# Fitting a minibinder to Gem-associated protein 6

This site on Gem-associated protein 6 poses a mixed chemical problem. An exposed strand edge offers backbone hydrogen bonds, a neighboring surface is hydrophobic, and a region beyond it is rich in acidic side chains. An 80-residue minibinder has to meet all three with two strands and two helices. The structures described here, like the changes in binding, come from computation and not from measurement.

Target sequence: MNEWMKKSPLEWQDYVYKEVRVTASEKNEYKGWVLTTDPVSANIVLVNFLEDGTVAVTGVMGHAVQTVETLNEDNQEVREKLMHMFMPEESKAYNPEDLEKRKISLKSWLEKNHIPITEQGESQSTLCVAGVLTIEPPYGPEDCSSSNEIILSRVQDLIQGHLTTSQ

Starting binder: GVRIRIEESNGKVVIIFQATFRPGRQYRELARALFREIRELRESGDDSQKVRNIIAALKALLKQLRQVARRQFREARRRQ

Structure prediction before any mutation:
């Protein structure tokens, strides 16, 4: 077990929002601002804000980390960018009619594939499979949640198939 | 676009991916790219332990990123 993996989750979290240089197993170096660390795996997610205005995201497996060197402490400007990195301009992209069409279409597709679906939640917006998997608007594969990996994988694959065959 | 690059050293997955996208893009673009890569690996027909490890790493990263996005949505609602 490498030195990084021996740290506690609190020690890993202390790096969040700092700029680091991560040296991996074959002397590969990855530089960036730490967006998050995983308290189970010690995986590190790094972010770079590029000159063209785009954002680069790098995931590094915790077991492959040799060293983590702090290059810069957090600062207010960068912390703000990281805290809002996933803020959706698209949070309002779907009107209610589009969401209803997507729900009905997906429900019909899953039923054709012998997956029993119920509608739950406010305005019947949440699709549910057997009480163990939920699908939230806008009903893509990334909108599924379940602790059952087999069902999750199957439903995600069915949704992906639906999206690729939809007109 | 999003490009996924997987590197391996001494039988360990070193890096899961690198993705570039425009600021303000939702987590969904990144999540779709990760899910697509997982699906392609599952459909490749390669059942090796190496590929299973790569799939597990991609799933862990997707879960981690989803948690960050959910936290950011909760914080945004609290500020409004």

Each variant is compared with the template, the best design so far. Mutated positions always belong to the binder, and target residues are marked as such.

## The strand edge and the helices beside it

What follows from Q18N with A60T? Gln18, on the second strand, rests against target Thr58 and hydrogen-bonds to it. Ala60, on the second helix, has no persistent partner.

Prediction: Modelled binding is about the same, and the template stays. The shorter Asn18 keeps the hydrogen bond, while Thr60 only grazes target Ser41 and Asn43. Either amide seems able to serve this polar contact.

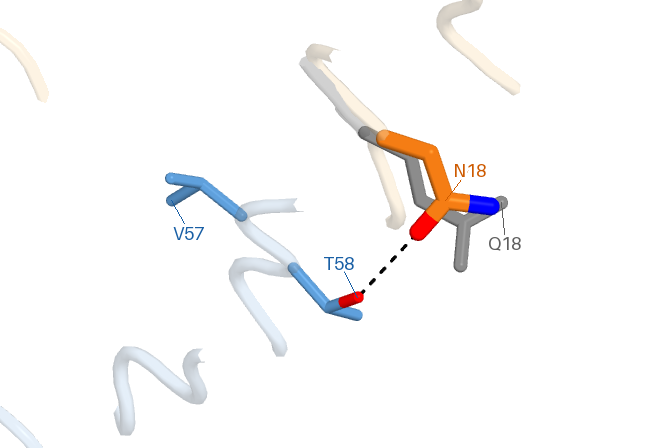
Q18N beside target Val57 and Thr58, with the old side chain gray, the new one orange and target residues blue. Throughout, dashed lines are the polar contacts of just the one model drawn; the text goes by what most predictions agree on, which may be fewer bonds.

How do Q64E and F73Y affect the second helix? Gln64 lies against target Asp38, and Phe73 against target Pro88.

Prediction: The variant is level by the score and is not kept. Glu64 hydrogen-bonds to target Asn43 but brings negative charge near target Asp38, effects that may cancel. Tyr73 makes no lasting contact.

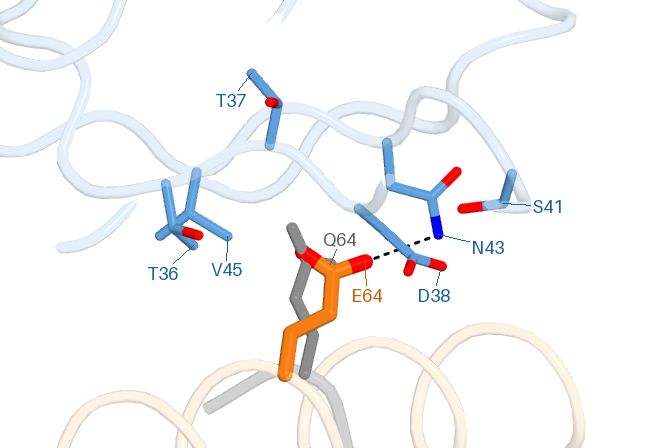
Q64E among target Thr36, Asp38, Asn43 and Val45.

What happens with R32E and R77M? Arg32, on the first helix, sits near the like charge of target Arg102. Arg77, toward the end of the second, has no regular partner.

Prediction: The pair is predicted to improve binding and becomes the template. Met77 settles against target Tyr94, Pro96 and Leu99, and binder Phe73 gains target Tyr94 and Pro137. Glu32 exchanges one like-charged neighbor for another, target Glu142, so the new hydrophobic cluster is the likelier cause, though neither mutation is tested alone.

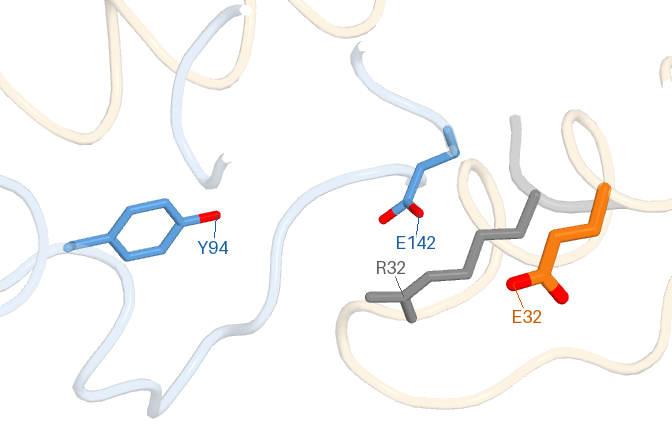
R32E with target Tyr94 and Glu142.

What comes of F17L together with E32R? Phe17, in the middle of the second strand, leans on target Val57, while Glu32 faces target Glu142.

Prediction: The modelled interaction gets stronger, and both mutations enter the template. Leu17 forms a backbone hydrogen bond with target Val57, and the restored Arg32 makes a salt bridge to target Glu142. Binder Val13 also pairs with the backbone of target Met61. Better strand pairing and complementary charge may both contribute.

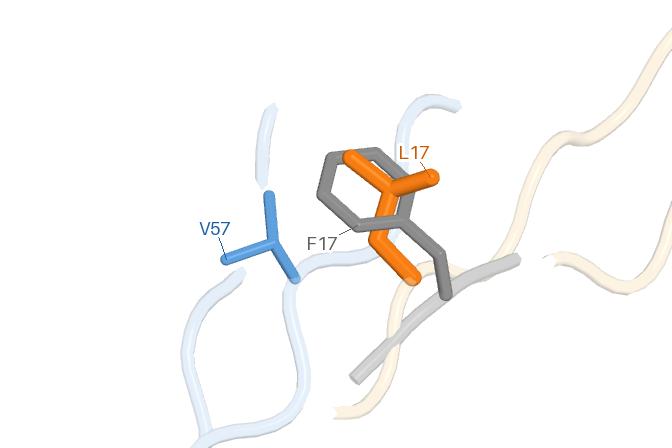
F17L next to target Val57.

What do P23L and Q64S do? Pro23, in the loop after the second strand, has no stable contact. Gln64 touches target Thr36, Asp38 and Val45.

Prediction: Expected binding hardly moves, so the template stands. Leu23 reaches target Phe49, while the short Ser64 only brushes its former neighbors. A hydrophobic gain may offset the lost packing, or neither may matter much.

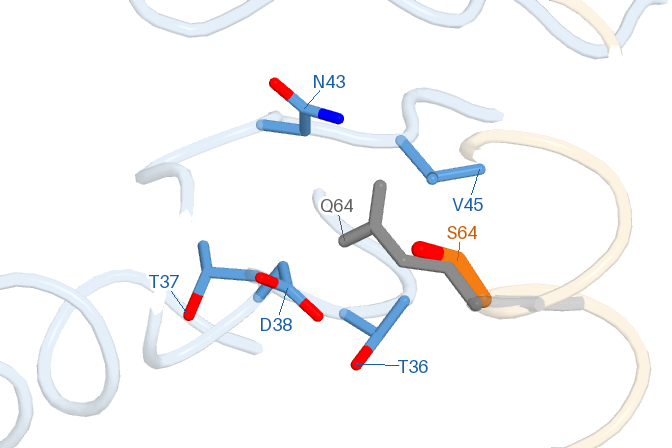
Q64S near target Thr36, Asp38 and Val45.

## The second strand, its loop and the helical faces

How does the binder respond to V14M with L65D? Val14, on the second strand, fits against target Tyr30 and Val60. Leu65, on the second helix, meets target Phe86.

Prediction: The pair is predicted to impair binding severely and is discarded. No reliable bound arrangement emerges, so new contacts cannot be described. Burying a carboxylate against an aromatic ring is generally costly, and methionine may crowd the valine site; either could be responsible.

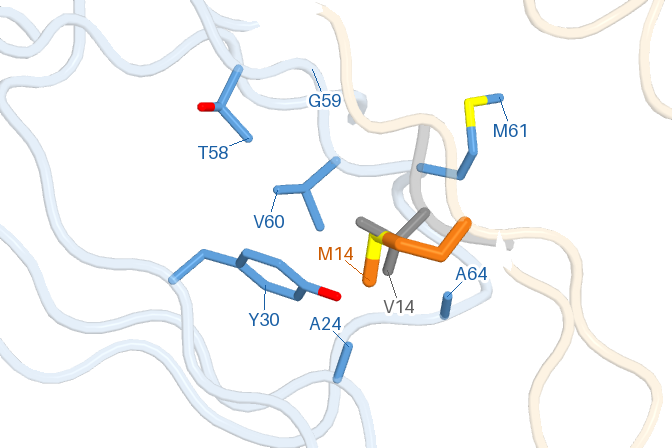
V14M with target Ala24, Tyr30, Val60 and Ala64.

What is the effect of I16V and P23E? Ile16 contacts target Thr58 from the second strand, while Pro23 remains unengaged.

Prediction: The variant ties by the score, leaving the template in place. Val16 still meets target Thr58, and Glu23 only skims target Glu89. Valine keeps the beta-branched shape that suits a strand, which probably makes the missing carbon dispensable.

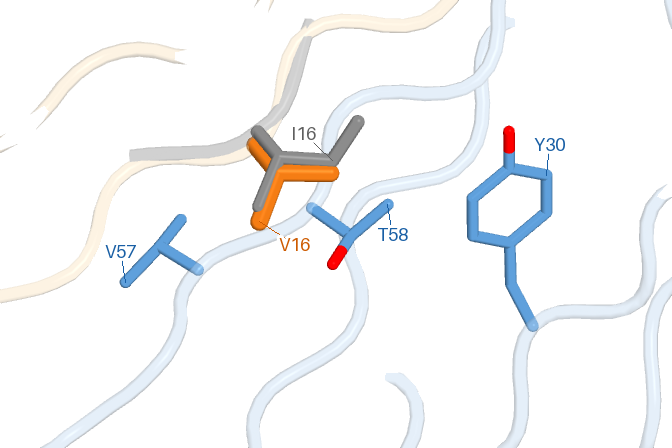
I16V beside target Tyr30, Val57 and Thr58.

What if F35L accompanies R70P? Phe35, on the first helix, rests on target Glu142. Arg70, on the second, forms a salt bridge with target Glu136.

Prediction: This variant is predicted to bind far more weakly and is dropped. The binder shifts on the target, Leu35 meets target Pro141, and Pro70 has no lasting partner. Besides removing the salt bridge, proline lacks the amide hydrogen a helix needs and may distort it. The loss of the aromatic ring at 35 could add to the cost.

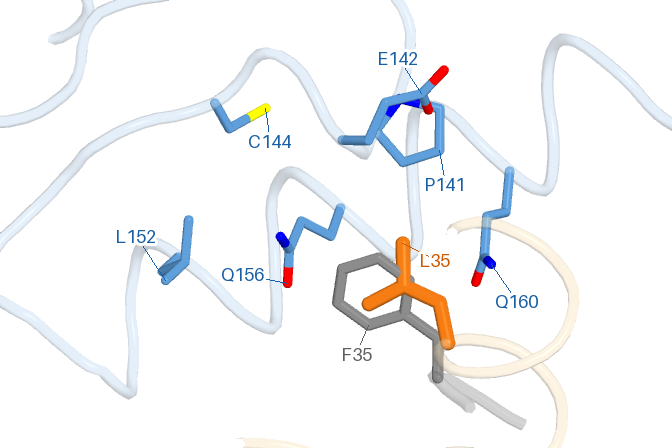
F35L among target Pro141, Glu142, Leu152 and Gln156.

How do P23V and R66G fare? Pro23 has no settled partner, whereas Arg66, on the second helix, hydrogen-bonds to the backbone of target Glu142 and Cys144.

Prediction: Computed binding is essentially unchanged, and so is the template. Neither Val23 nor Gly66 holds a target contact. The arginine's hydrogen bonds apparently add little, perhaps because water can replace them.

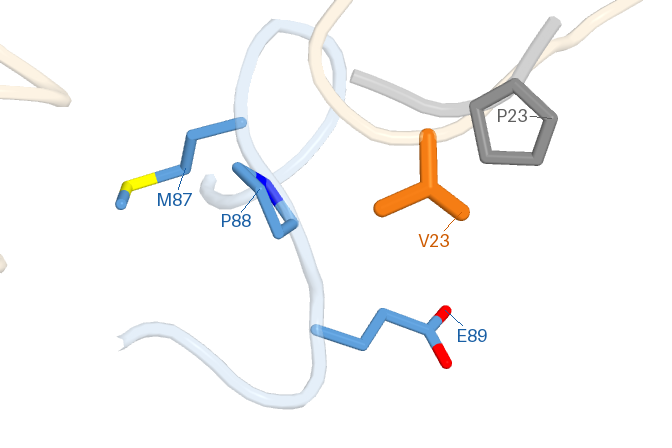
P23V near target Met87, Pro88 and Glu89.

What does V14M do alongside R39M? Val14 sits against target Tyr30 and Val60, and Arg39, on the first helix, just reaches target Ser153, Gln156 and Asp157.

Prediction: The modelled interaction gets much weaker, and the template is retained. Met14 lies against target Ala24 and Ala64 instead, the binder moves, and its Val13 loses backbone pairing with target Met61. Met39 remains marginal. Both variants containing Met14 fall steeply, suggesting that a long side chain fits poorly here, although neither isolates it.

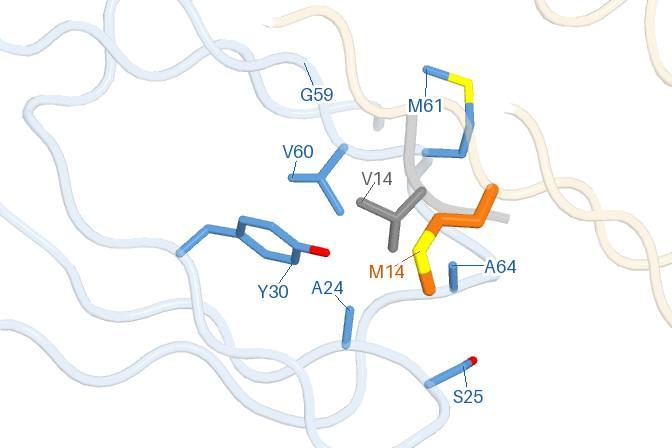
V14M surrounded by target Ala24, Tyr30, Val60, Met61 and Ala64.

What results from K12R and L17I, both on the second strand? Lys12 lies along target His63 and Ala64, and Leu17 pairs with the backbone of target Val57.

Prediction: Binding is expected to stay about level, and neither mutation is carried forward. Arg12 hydrogen-bonds to target Ser25 and still touches target Ala64, while Ile17 preserves the pairing. Keeping the charge at one position and the aliphatic bulk at the other seems sufficient.

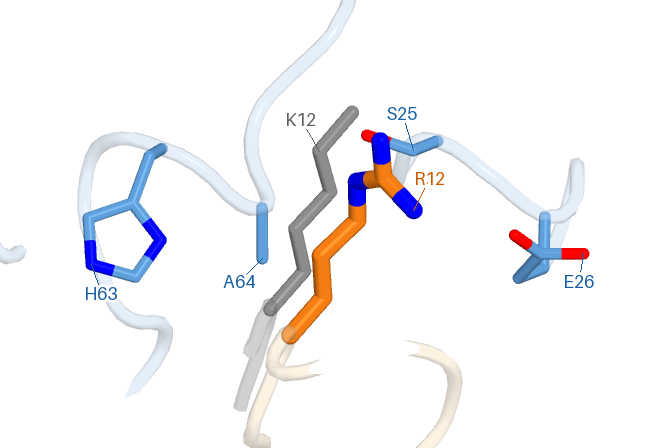
K12R beside target Ser25, Glu26, His63 and Ala64.

How does that strand take L17P with T20I? Leu17 shares a backbone hydrogen bond with target Val57, and Thr20 hydrogen-bonds to target Thr54.

Prediction: The variant is far inferior by the score and is set aside. Pro17 touches target Val57 without the hydrogen bond, and Ile20 scarcely reaches target Thr54. Binder Val13 and Ala19 also lose their backbone pairing. Proline cannot donate a backbone hydrogen bond, so at position 17 it plausibly loosens the whole paired edge.

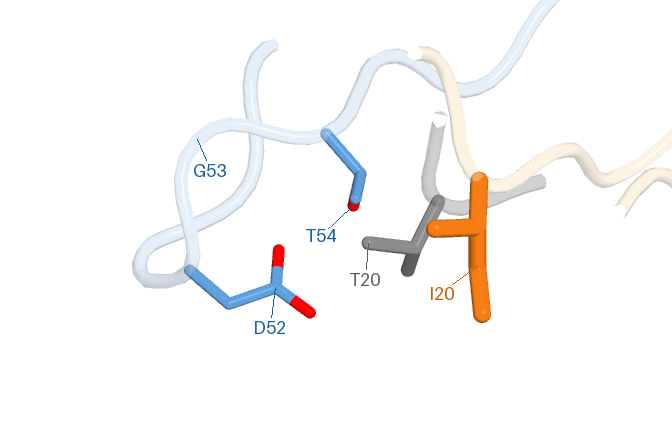
T20I next to target Asp52, Gly53 and Thr54.

## Around target Phe86

What happens when Y27R joins L65Y? Tyr27 and Leu65 contact target Phe86 from different helices, and Tyr27 also hydrogen-bonds to the backbone of target Glu142.

Prediction: These mutations are predicted to impair binding and are not adopted. Both new residues still touch target Phe86. Arg27 adds salt bridges to target Glu142 and Asp143, and Tyr65 reaches target Val57. However, binder Arg28 and Arg66 lose their bonds to target Glu142. The arginines may compete for one partner, or the tyrosine hydroxyl may be costly to bury.

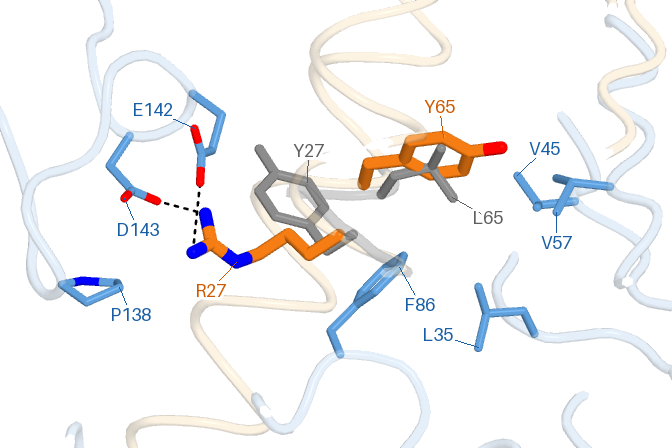
Y27R and L65Y with target Val57, Phe86, Glu142 and Asp143.

What follows from G24L and Q72M? Gly24, in the loop, lightly touches target Pro88 and Ser91. Gln72, on the second helix, hydrogen-bonds to the backbone of target Leu82, Met83, Met85 and Phe86.

Prediction: The variant is predicted to bind more weakly, so the template holds. Leu24 meets target His84, and Met72 lies against target Met83 and Phe86 without the hydrogen bonds. Methionine is similar in size to glutamine but lacks its amide, a likely cost, though replacing a flexible loop glycine could also matter.

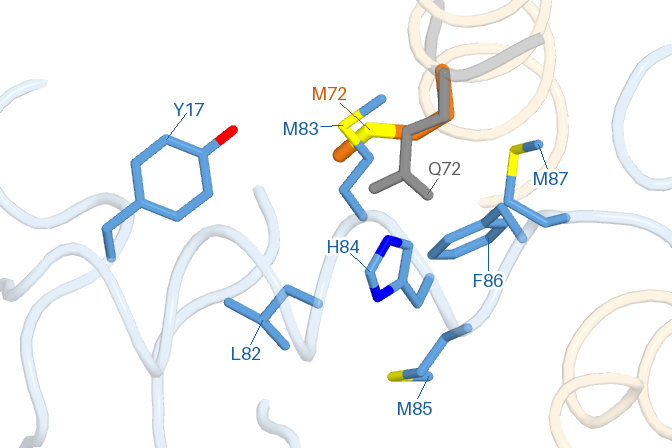
Q72M against target Leu82, Met83, His84, Met85 and Phe86.

## The strands and the acidic flank

What do L17A and R42K bring? Leu17 pairs with target Val57, and Arg42, on the first helix, makes a salt bridge with target Glu149.

Prediction: The modelled interaction gets weaker, and the variant is left behind. Ala17 keeps its backbone bond, but Lys42 hardly reaches target Glu149. Binder Val13 loses its pairing and binder Arg32 its salt bridge. Alanine may be too small to steady the strand, and the lost charge pairs may contribute.

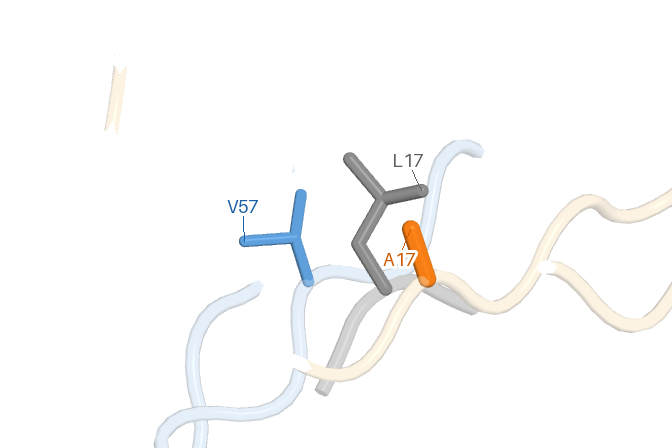
L17A beside target Val57.

What does T20P do alone? Thr20, at the end of the second strand, hydrogen-bonds to target Thr54.

Prediction: This variant is predicted to bind more tightly and becomes the template. Pro20 gives up the hydrogen bond and only grazes target Gly53, Thr54 and Val55. Nearby, binder Leu17 gains packing against target Val57, and binder Phe21 against target Phe49 and Lys81. The benefit is probably indirect, with the rigid ring holding the strand's exit in a shape that seats its neighbors.

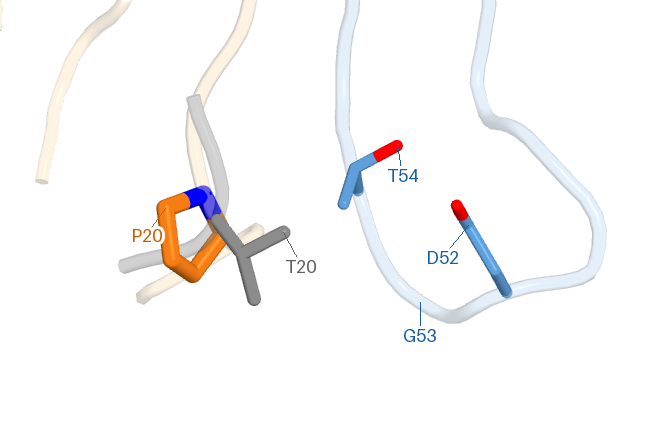
T20P near target Asp52, Gly53 and Thr54.

How do A19M and R42N compare with this template? Ala19 pairs with the backbone of target Val55, and Arg42 bridges to target Glu149.

Prediction: The two designs are comparable by the score, and the template stays. Met19 keeps the backbone bond, while Asn42 is almost out of reach of target Glu149. That salt bridge seems dispensable, which points tentatively to Ala17 as the liability in the L17A and R42K variant.

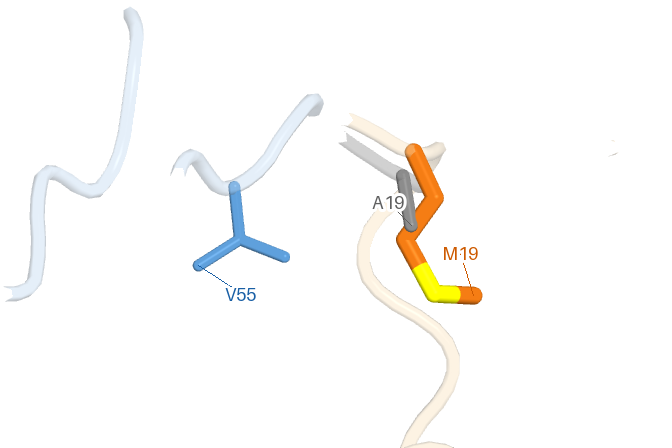
A19M next to target Val55.

What comes of S9D with F35R? Ser9, on the first strand, hydrogen-bonds to target Glu26. Phe35 lies across target Glu142, Leu152 and Gln156.

Prediction: The variant is inferior by the score and is not kept. Asp9 loses the hydrogen bond and merely brushes target Ser25, while Arg35 makes only glancing contact with target Pro141, Glu142 and Gln156. Aspartate may be repelled by target Glu26, and arginine seems a poor substitute for the ring's packing.

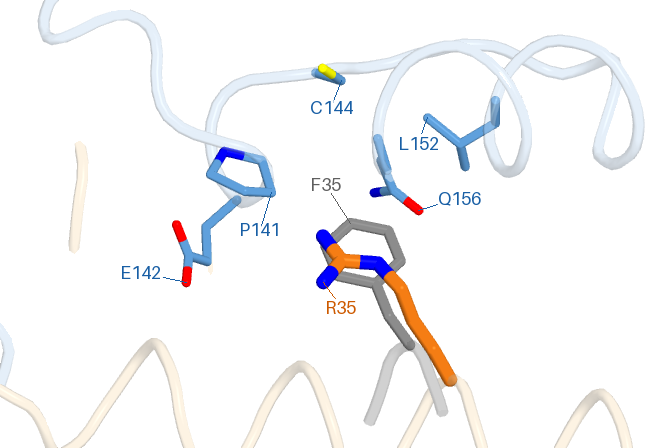
F35R among target Pro141, Glu142, Leu152 and Gln156.

## The whole interface

The best design is the T20P variant, which also carries F17L and R77M, with position 32 back at arginine. It is far superior to the starting binder by the score, and its interface is modelled with confidence.

Final binder: GVRIRIEESNGKVVIILQAPFRPGRQYRELARALFREIRELRESGDDSQKVRNIIAALKALLKQLRQVARRQFREAMRRQ

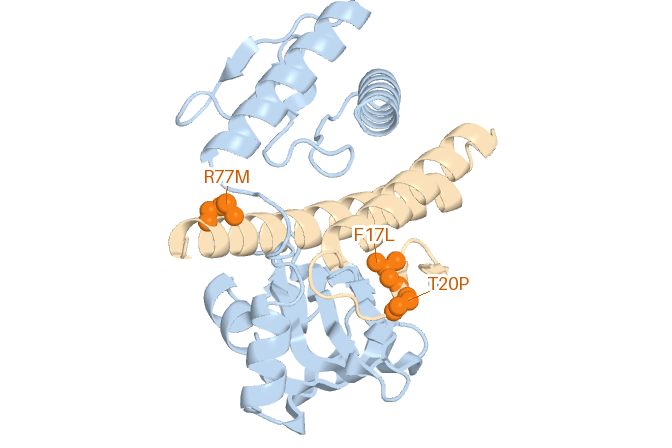
The final complex, with the target pale blue, the binder pale orange and side chains that differ from the start as orange spheres.

The predictions favor a binder strand that pairs through positions 13, 15, 17 and 19 with target Met61, Gly59, Val57 and Val55. They prefer a compact valine at 14, leucine or isoleucine at 17, and proline at 20, ahead of a well-seated Phe21.

On the helices, the favored design surrounds target Phe86 with binder Tyr27, Leu30, Leu65 and Val68, and offers the amide of Gln72 to the adjacent target backbone. Hydrophobic binder Phe73 and Met77 cover target Tyr94. Along the acidic flank, binder Phe35 supplies aromatic packing, while Arg32 and Arg70 pair with target Glu142 and Glu136. Binder positions 23, 64 and 66 appear tolerant.

Because most mutations come in pairs, the cautions are inferences. The predictions disfavor proline within the paired strand or the second helix, a long side chain at 14, a very small one at 17, a polar group at 65, and loss of the amide at 72. They also favor leaving positions 9, 27 and 35 uncharged, even where a nearby target carboxylate offers a salt bridge.